Designing a minibinder against an archaeal 4VR domain

The chemical problem here is to cover a broad, greasy helical surface while accommodating the serines and aspartates scattered through it. The target is the 4-vinyl reductase 4VR domain-containing protein from a Nitrososphaeria archaeon, and the binder is a 63-residue helical miniprotein. All structures and binding outcomes here are computational predictions, not measurements.

Target sequence: MSVFNSDKECNAFSFTGINEVIGLILDVVKSSLGMGLTNVLLYSFGRSIGEDLFNLHPCLKSGGASLEEANEYLVNCLKIHNLVKDTFILKAFRPDGRLELVCRINSKEFEKFSKEDSDFKTSLVYFFYRGILSRYYELFFKMPLEIKKVSTCLDENENTICEFVLITPLEERVDEP

Starting binder: MIKLSISMSLEDVAEKVVKILKELSKERPDIDLKKIAIEAGKKSGSGNKFNKILFEKLEEELK

Predicted complex (target, then binder):
Amino acid sequence: MSVFNSDKECNAFSFTGINEVIGLILDVVKSSLGMGLTNVLLYSFGRSIGEDLFNLHPCLKSGGASLEEANEYLVNCLKIHNLVKDTFILKAFRPDGRLELVCRINSKEFEKFSKEDSDFKTSLVYFFYRGILSRYYELFFKMPLEIKKVSTCLDENENTICEFVLITPLEERVDEP
Amino acid sequence: MIKLSISMSLEDVAEKVVKILKELSKERPDIDLKKIAIEAGKKSGSGNKFNKILFEKLEEELK
Repeated sequence: MSVFNSDKECNAFSFTGINEVIGLILDVVKSSLGMGLTNVLLYSFGRSIGEDLFNLHPCLKSGGASLEEANEYLVNCLKIHNLVKDTFILKAFRPDGRLELVCRINSKEFEKFSKEDSDFKTSLVYFFYRGILSRYYELFFKMPLEIKKVSTCLDENENTICEFVLITPLEERVDEP
Repeated sequence: MIKLSISMSLEDVAEKVVKILKELSKERPDIDLKKIAIEAGKKSGSGNKFNKILFEKLEEELK
């Protein structure tokens, strides 16, 4: 019956599989959970994916990878899964010295959602990728990061563009001369 | 390049979803795993392998 990935009964999803899987999940849960809880589910699913990606890289898991390597790896993983285009993650420093990651996710169109309004589509993309970024960098830095949404919009081809800033927590200063 | 892709079966995906739903249901009484299982069962017709797997895994959690 299944023509999903090969001649076998294996249900491994294909090159575009994560987008297809999100569509399958929504087909069942959207009516049962409503939009708010569906977004929480997508966020949690994204966190699970982010953890899987982190653990796939032996140097990340062992603590031997640089931030630049971690950034490049995540972007490459998203690209090879055909989930994004023109996506980047860049290191910057705030005036207060805290490290920040400026992230632009230009997500490819989710064809299964072409009938949904733009707010629903952008919300799904936002929560999914927020989950991925959140867990991936939490594991890298060994602490939760503050995540701020900068913008969410659609490009000329209906692809969702999400911009995030992830910021290391402000450490309390010990004030002593 | 180092391995860049995740290989997950539909079973692996369904397992993740059930785990998340179970955790959410502990804090959110409006999440009814039985209702979700019924919906998955309704949609497990021809060509809907994910819905069938999800249904089966939710039933296992509801024992």

The starting design is the first baseline, and each candidate mutates the current baseline and is compared with it.

The binder with L21->W + L54->M is predicted to underperform the baseline. In helix 2, W21 keeps the leucine's contact with target L41 and adds target L33, but binder I31 loses L33. In helix 4, M54 gives up target V28. The larger ring may simply displace existing packing.

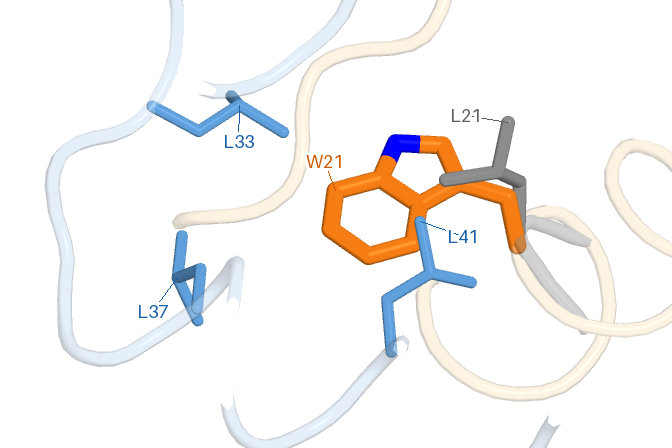
L21->W near target L33, L37 and L41, with the old side chain gray, the new one orange and the target blue. In every panel, a dashed line is a polar contact in that particular model; the text goes by what most predictions agree on, which may be fewer bonds.

Due to L10->W + K16->H + L21->W, the predicted interaction is severely undermined. The model finds no reliable placement. Of these helix 2 residues, L10 had no stable contact, whereas K16 lay against target F45, hydrogen-bonded to S48 and paired with D52. A short, mostly neutral histidine would struggle to replace it, though both tryptophans are suspects too.

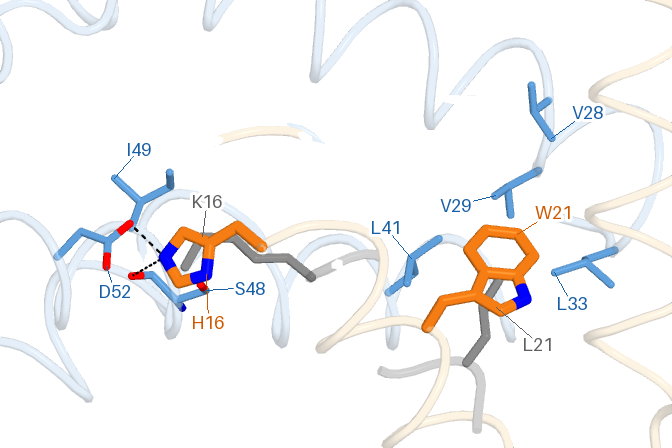
K16->H and L21->W, with target L33, L41, S48 and D52.

The R28->Y + F50->H variant shows far poorer predicted binding. Loop residue 28 still meets target L37, but H50 in helix 4 loses the phenylalanine's hold on target L24 and I25, and the binder shifts. I suspect a polar ring suits that aliphatic patch badly.

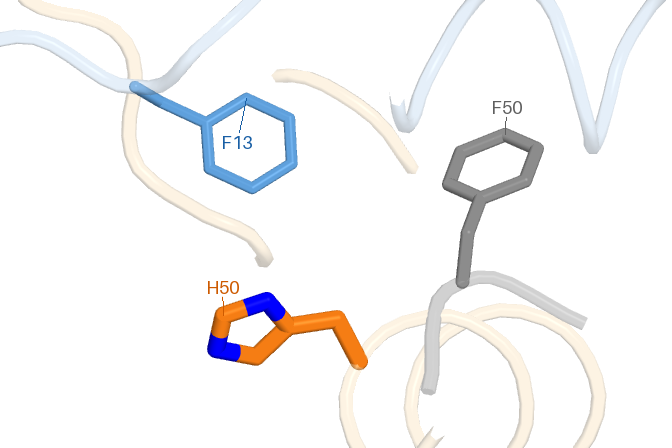
F50->H near target F13, with the old binder overlaid on the new pose.

If I had to sum up the prediction for S9->N + R28->Q in a word, it'd be neutral. Both sit in loops. N9 now grazes target A12 and F13, and Q28 keeps target L37, so arginine's charge seems dispensable. The baseline stays.

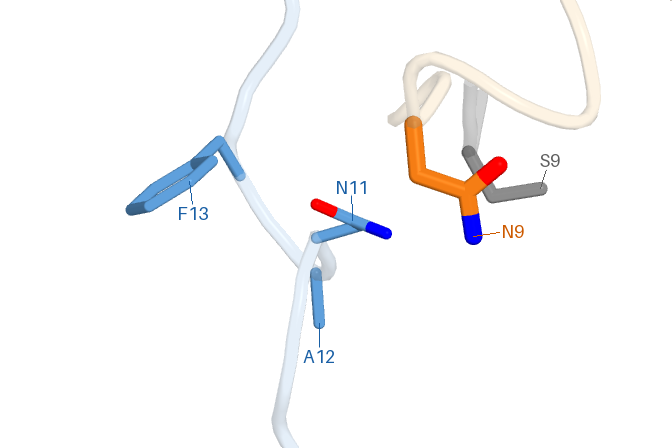
S9->N beside target N11, A12 and F13.

The binder with S7->I + N51->L is predicted to outbind the baseline, and replaces it. I7 in helix 1 merely trades a glancing contact with target A12 for one with E9. In helix 4, L51 rests firmly on target L24, which asparagine only brushed. Binder L21, I36 and A40 gain target V29, S32 and V28, respectively. This added packing plausibly outweighs binder K43 losing its salt bridge and hydrogen bond to target D27.

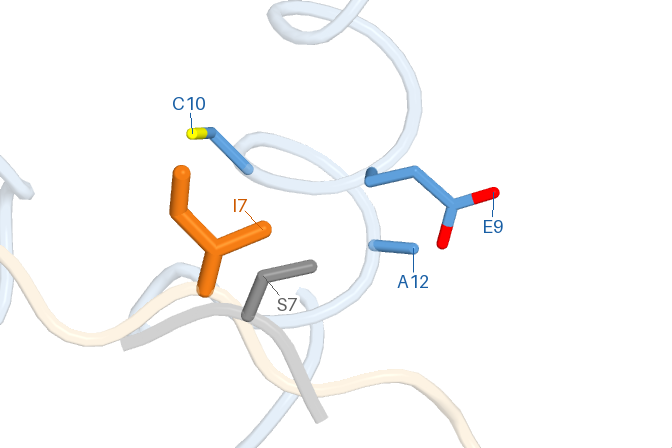
S7->I with target E9, C10 and A12.

Due to I2->K + K49->E, the modelled interaction is essentially undisturbed, and neither mutation is kept. Position 2, in the opening loop, loses only a faint contact with target H57. Position 49 in helix 4 has no lasting contact with either charge.

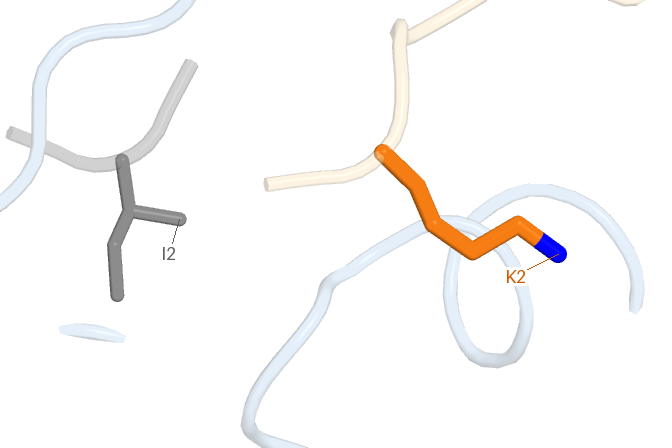
I2->K, with the old binder overlaid on the new pose and no target residue close enough to draw.

The I2->K + M8->F + L24->Q variant shows much poorer predicted binding. K2 again contributes no contact. In helix 1, F8 exchanges methionine's contact with target F13 for F15, I49, D52 and L53. In helix 2, Q24 only skims target L41, where leucine packed well. Placing an amide against that greasy surface may be the cost.

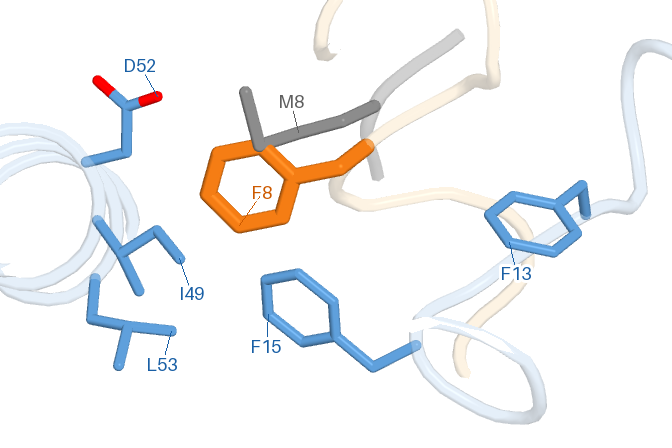
M8->F among target F13, F15, I49, D52 and L53.

In a word, the forecast for K16->H + I36->N + K43->I is worse, and by a wide margin. No dependable pose emerges. Besides removing K16's bonds to target S48 and D52 again, this alters helix 3 residues that lay against target S32 and D27. Both K16->H candidates collapse, which implicates the lysine's loss without isolating it.

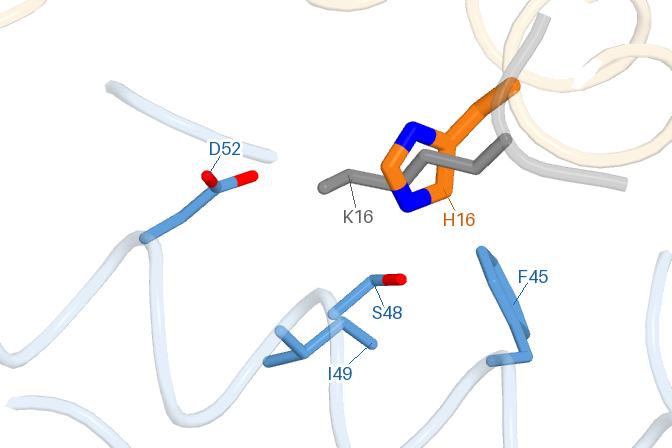
K16->H with target F45, S48, I49 and D52.

The binder with L4->Y + R28->Y + L54->A is expected to fall short of the baseline. In a shifted pose, Y4 in helix 1 leaves target L56 and H57, keeps Y73, and gains C10, N76, I80 and backbone hydrogen bonds. Y28 adds target V40. However, A54 and binder A40 both lose target V28, and the new contacts apparently fail to compensate.

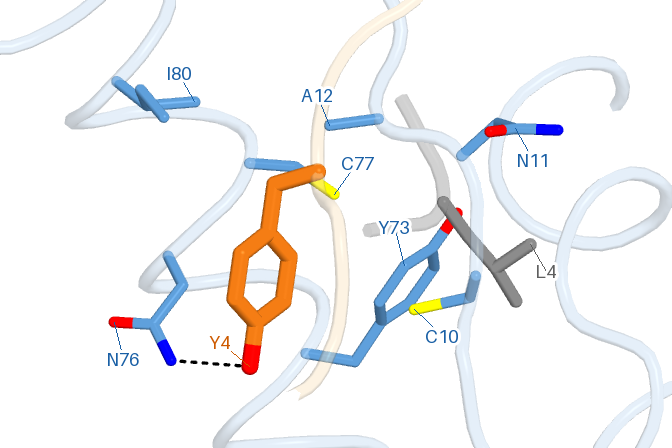
L4->Y amid target C10, A12, Y73, N76 and I80.

Due to M8->F + V13->L, the predicted interaction is reinforced, giving a new baseline. The binder repositions, with F8 leaving target F13 for I18, I49, D52, L53 and H81. L13 in helix 2 keeps target F45 and swaps F13 for V21. Both larger side chains seem to fill this mostly hydrophobic surface better. Since F8 is acceptable here, L24->Q becomes the likelier culprit earlier.

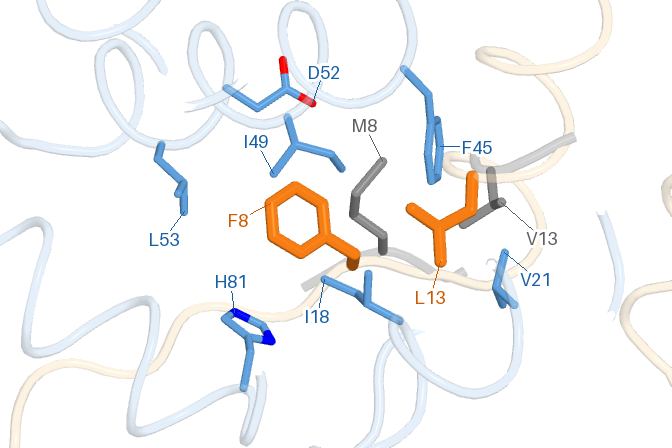
M8->F and V13->L against target I18, V21, F45, I49, L53 and H81.

The F50->L + L51->I variant shows sharply poorer binding in the model. L50 retains target V21 and L24 but no longer reaches I25, while I51 still meets target L24. Leucine is hydrophobic, so phenylalanine's size and shape probably matter too, although branching at position 51 could contribute.

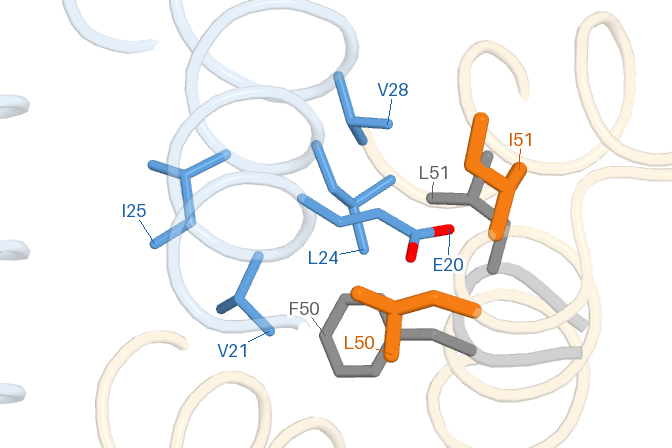
F50->L and L51->I facing target V21, L24, I25 and V28.

My one-word summary of the prediction for I2->K + D12->N + N48->S is better, and all three are carried forward. K2 now brushes target L56, loop residue 48 still just grazes target L24, and N12 in helix 2 trades a salt bridge with target K8 for slight contact with D52. These contacts explain little. Removing a negative charge near D52 may help, as may a shift that brings binder L4 onto target L56 and H81.

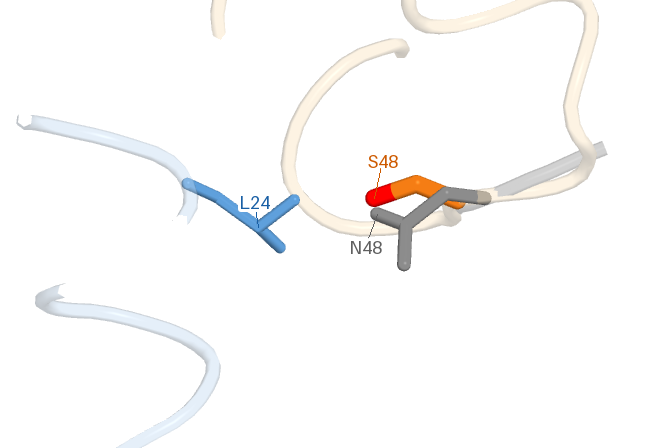
N48->S beside target L24.

The binder with M1->I + V17->W + K43->H is predicted to underperform the baseline. The terminal I1 hardly reaches target L56. W17 in helix 2 adds target L41 and L42 to valine's I25 and F45, but binder L21 loses L41, suggesting crowding. H43 moves to target V28, abandoning the hydrogen bond K43 had regained to the backbone of target D27.

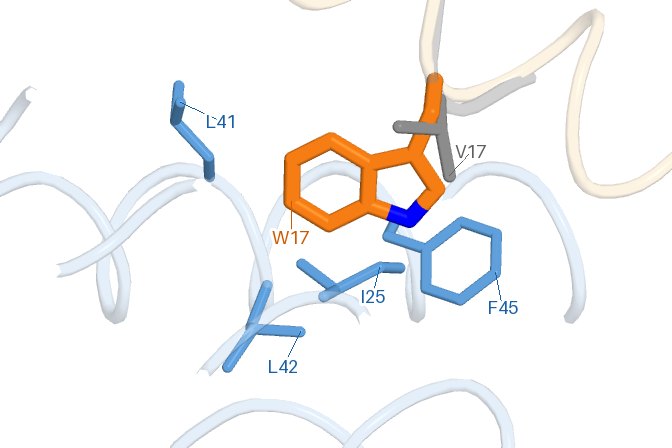
V17->W with target I25, L41, L42 and F45.

Due to S9->D + I20->Y + I36->L, the computed interaction is badly undermined. There is no trustworthy pose to inspect. S9 had no persistent contact and I36 lay on target S32, but I20 in helix 2 nestled against target L41, S44 and F45. My guess is that tyrosine is too large there.

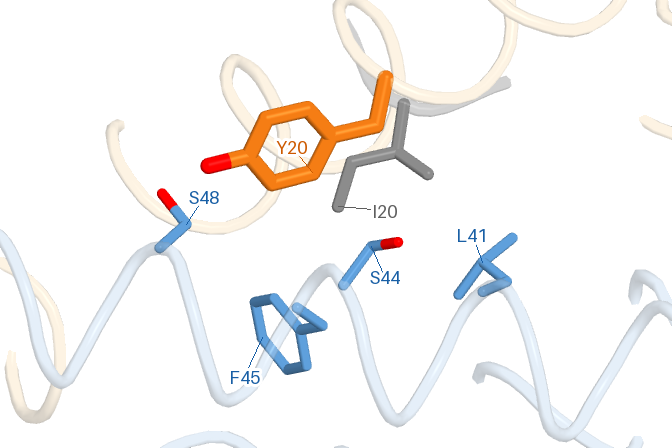
I20->Y overlaid on the earlier design's pose, with target L41, S44, F45 and S48.

The L4->I + S5->V + F8->E variant shows poorer predicted binding. As the pose shifts, I4 keeps target C77 but swaps L56 and H81 for Y73 and I80, and V5 stays marginal. E8 forfeits phenylalanine's packing on target I49, L53, H81 and L83. A carboxylate is probably unwelcome in that largely nonpolar pocket.

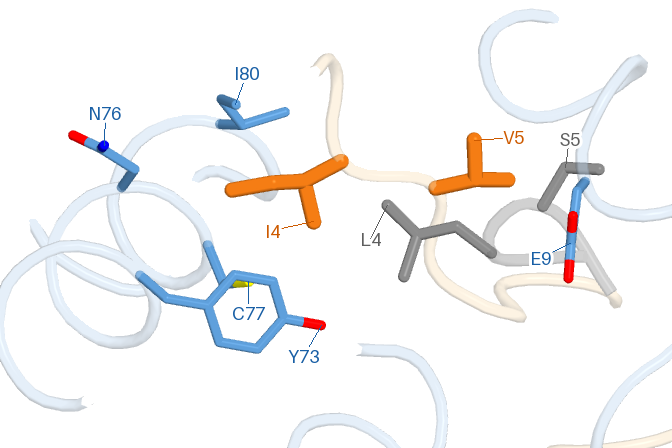
L4->I and S5->V near target Y73, C77 and I80, with the old binder overlaid on the new pose.

For S5->E + L21->A + F50->W, the prediction in a word is worse, drastically so. The model cannot settle on a pose. S5 only grazed target H81, but alanine likely falls short of target L41, and tryptophan may overfill the space against target V21, L24 and I25.

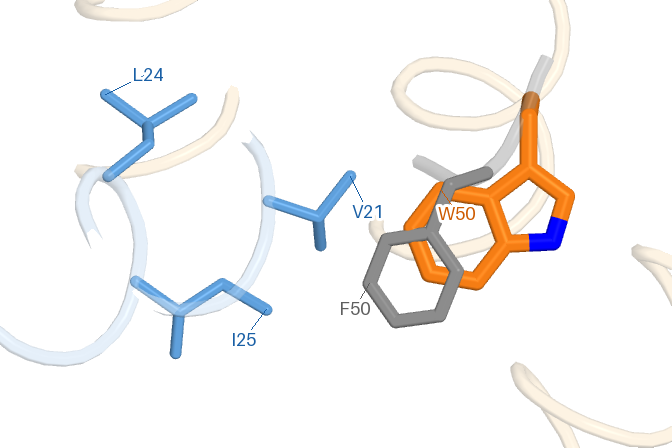
F50->W with target V21, L24 and I25.

The best design therefore combines I2->K + S7->I + M8->F + D12->N + V13->L + N48->S + N51->L. It has a confidently modelled interface and is predicted to bind far better than the start.

Final binder: MKKLSIIFSLENLAEKVVKILKELSKERPDIDLKKIAIEAGKKSGSGSKFLKILFEKLEEELK

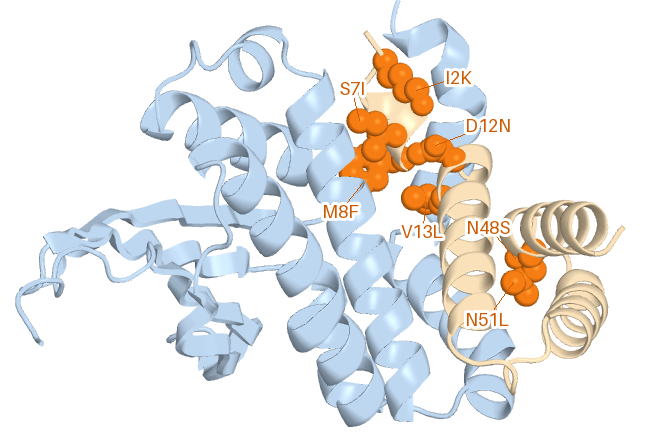
The final complex, with the target pale blue, the binder pale orange and the changed side chains as orange spheres.

The predictions favor well-fitted hydrophobic side chains across this site, though mutations came in groups and individual roles are inferred. Binder L4, I7 and F8 cover the patch around target I49, L53, L56 and H81. Medium aliphatics at binder positions 13, 17, 20, 21 and 24 follow target V21, I25, L41 and F45. Binder F50 and L51 cover target L24 and its neighbors, with phenylalanine preferred at 50.

The favored polar anchors are binder K16, reaching target S48 and D52, and binder K43 at target D27. Binder positions 2 and 49 appear tolerant. The predictions argue against polar residues at binder positions 8, 24 and 50, histidine at 16, and bulky aromatics at 17, 20 and 21, even where a bigger ring touches more of the target.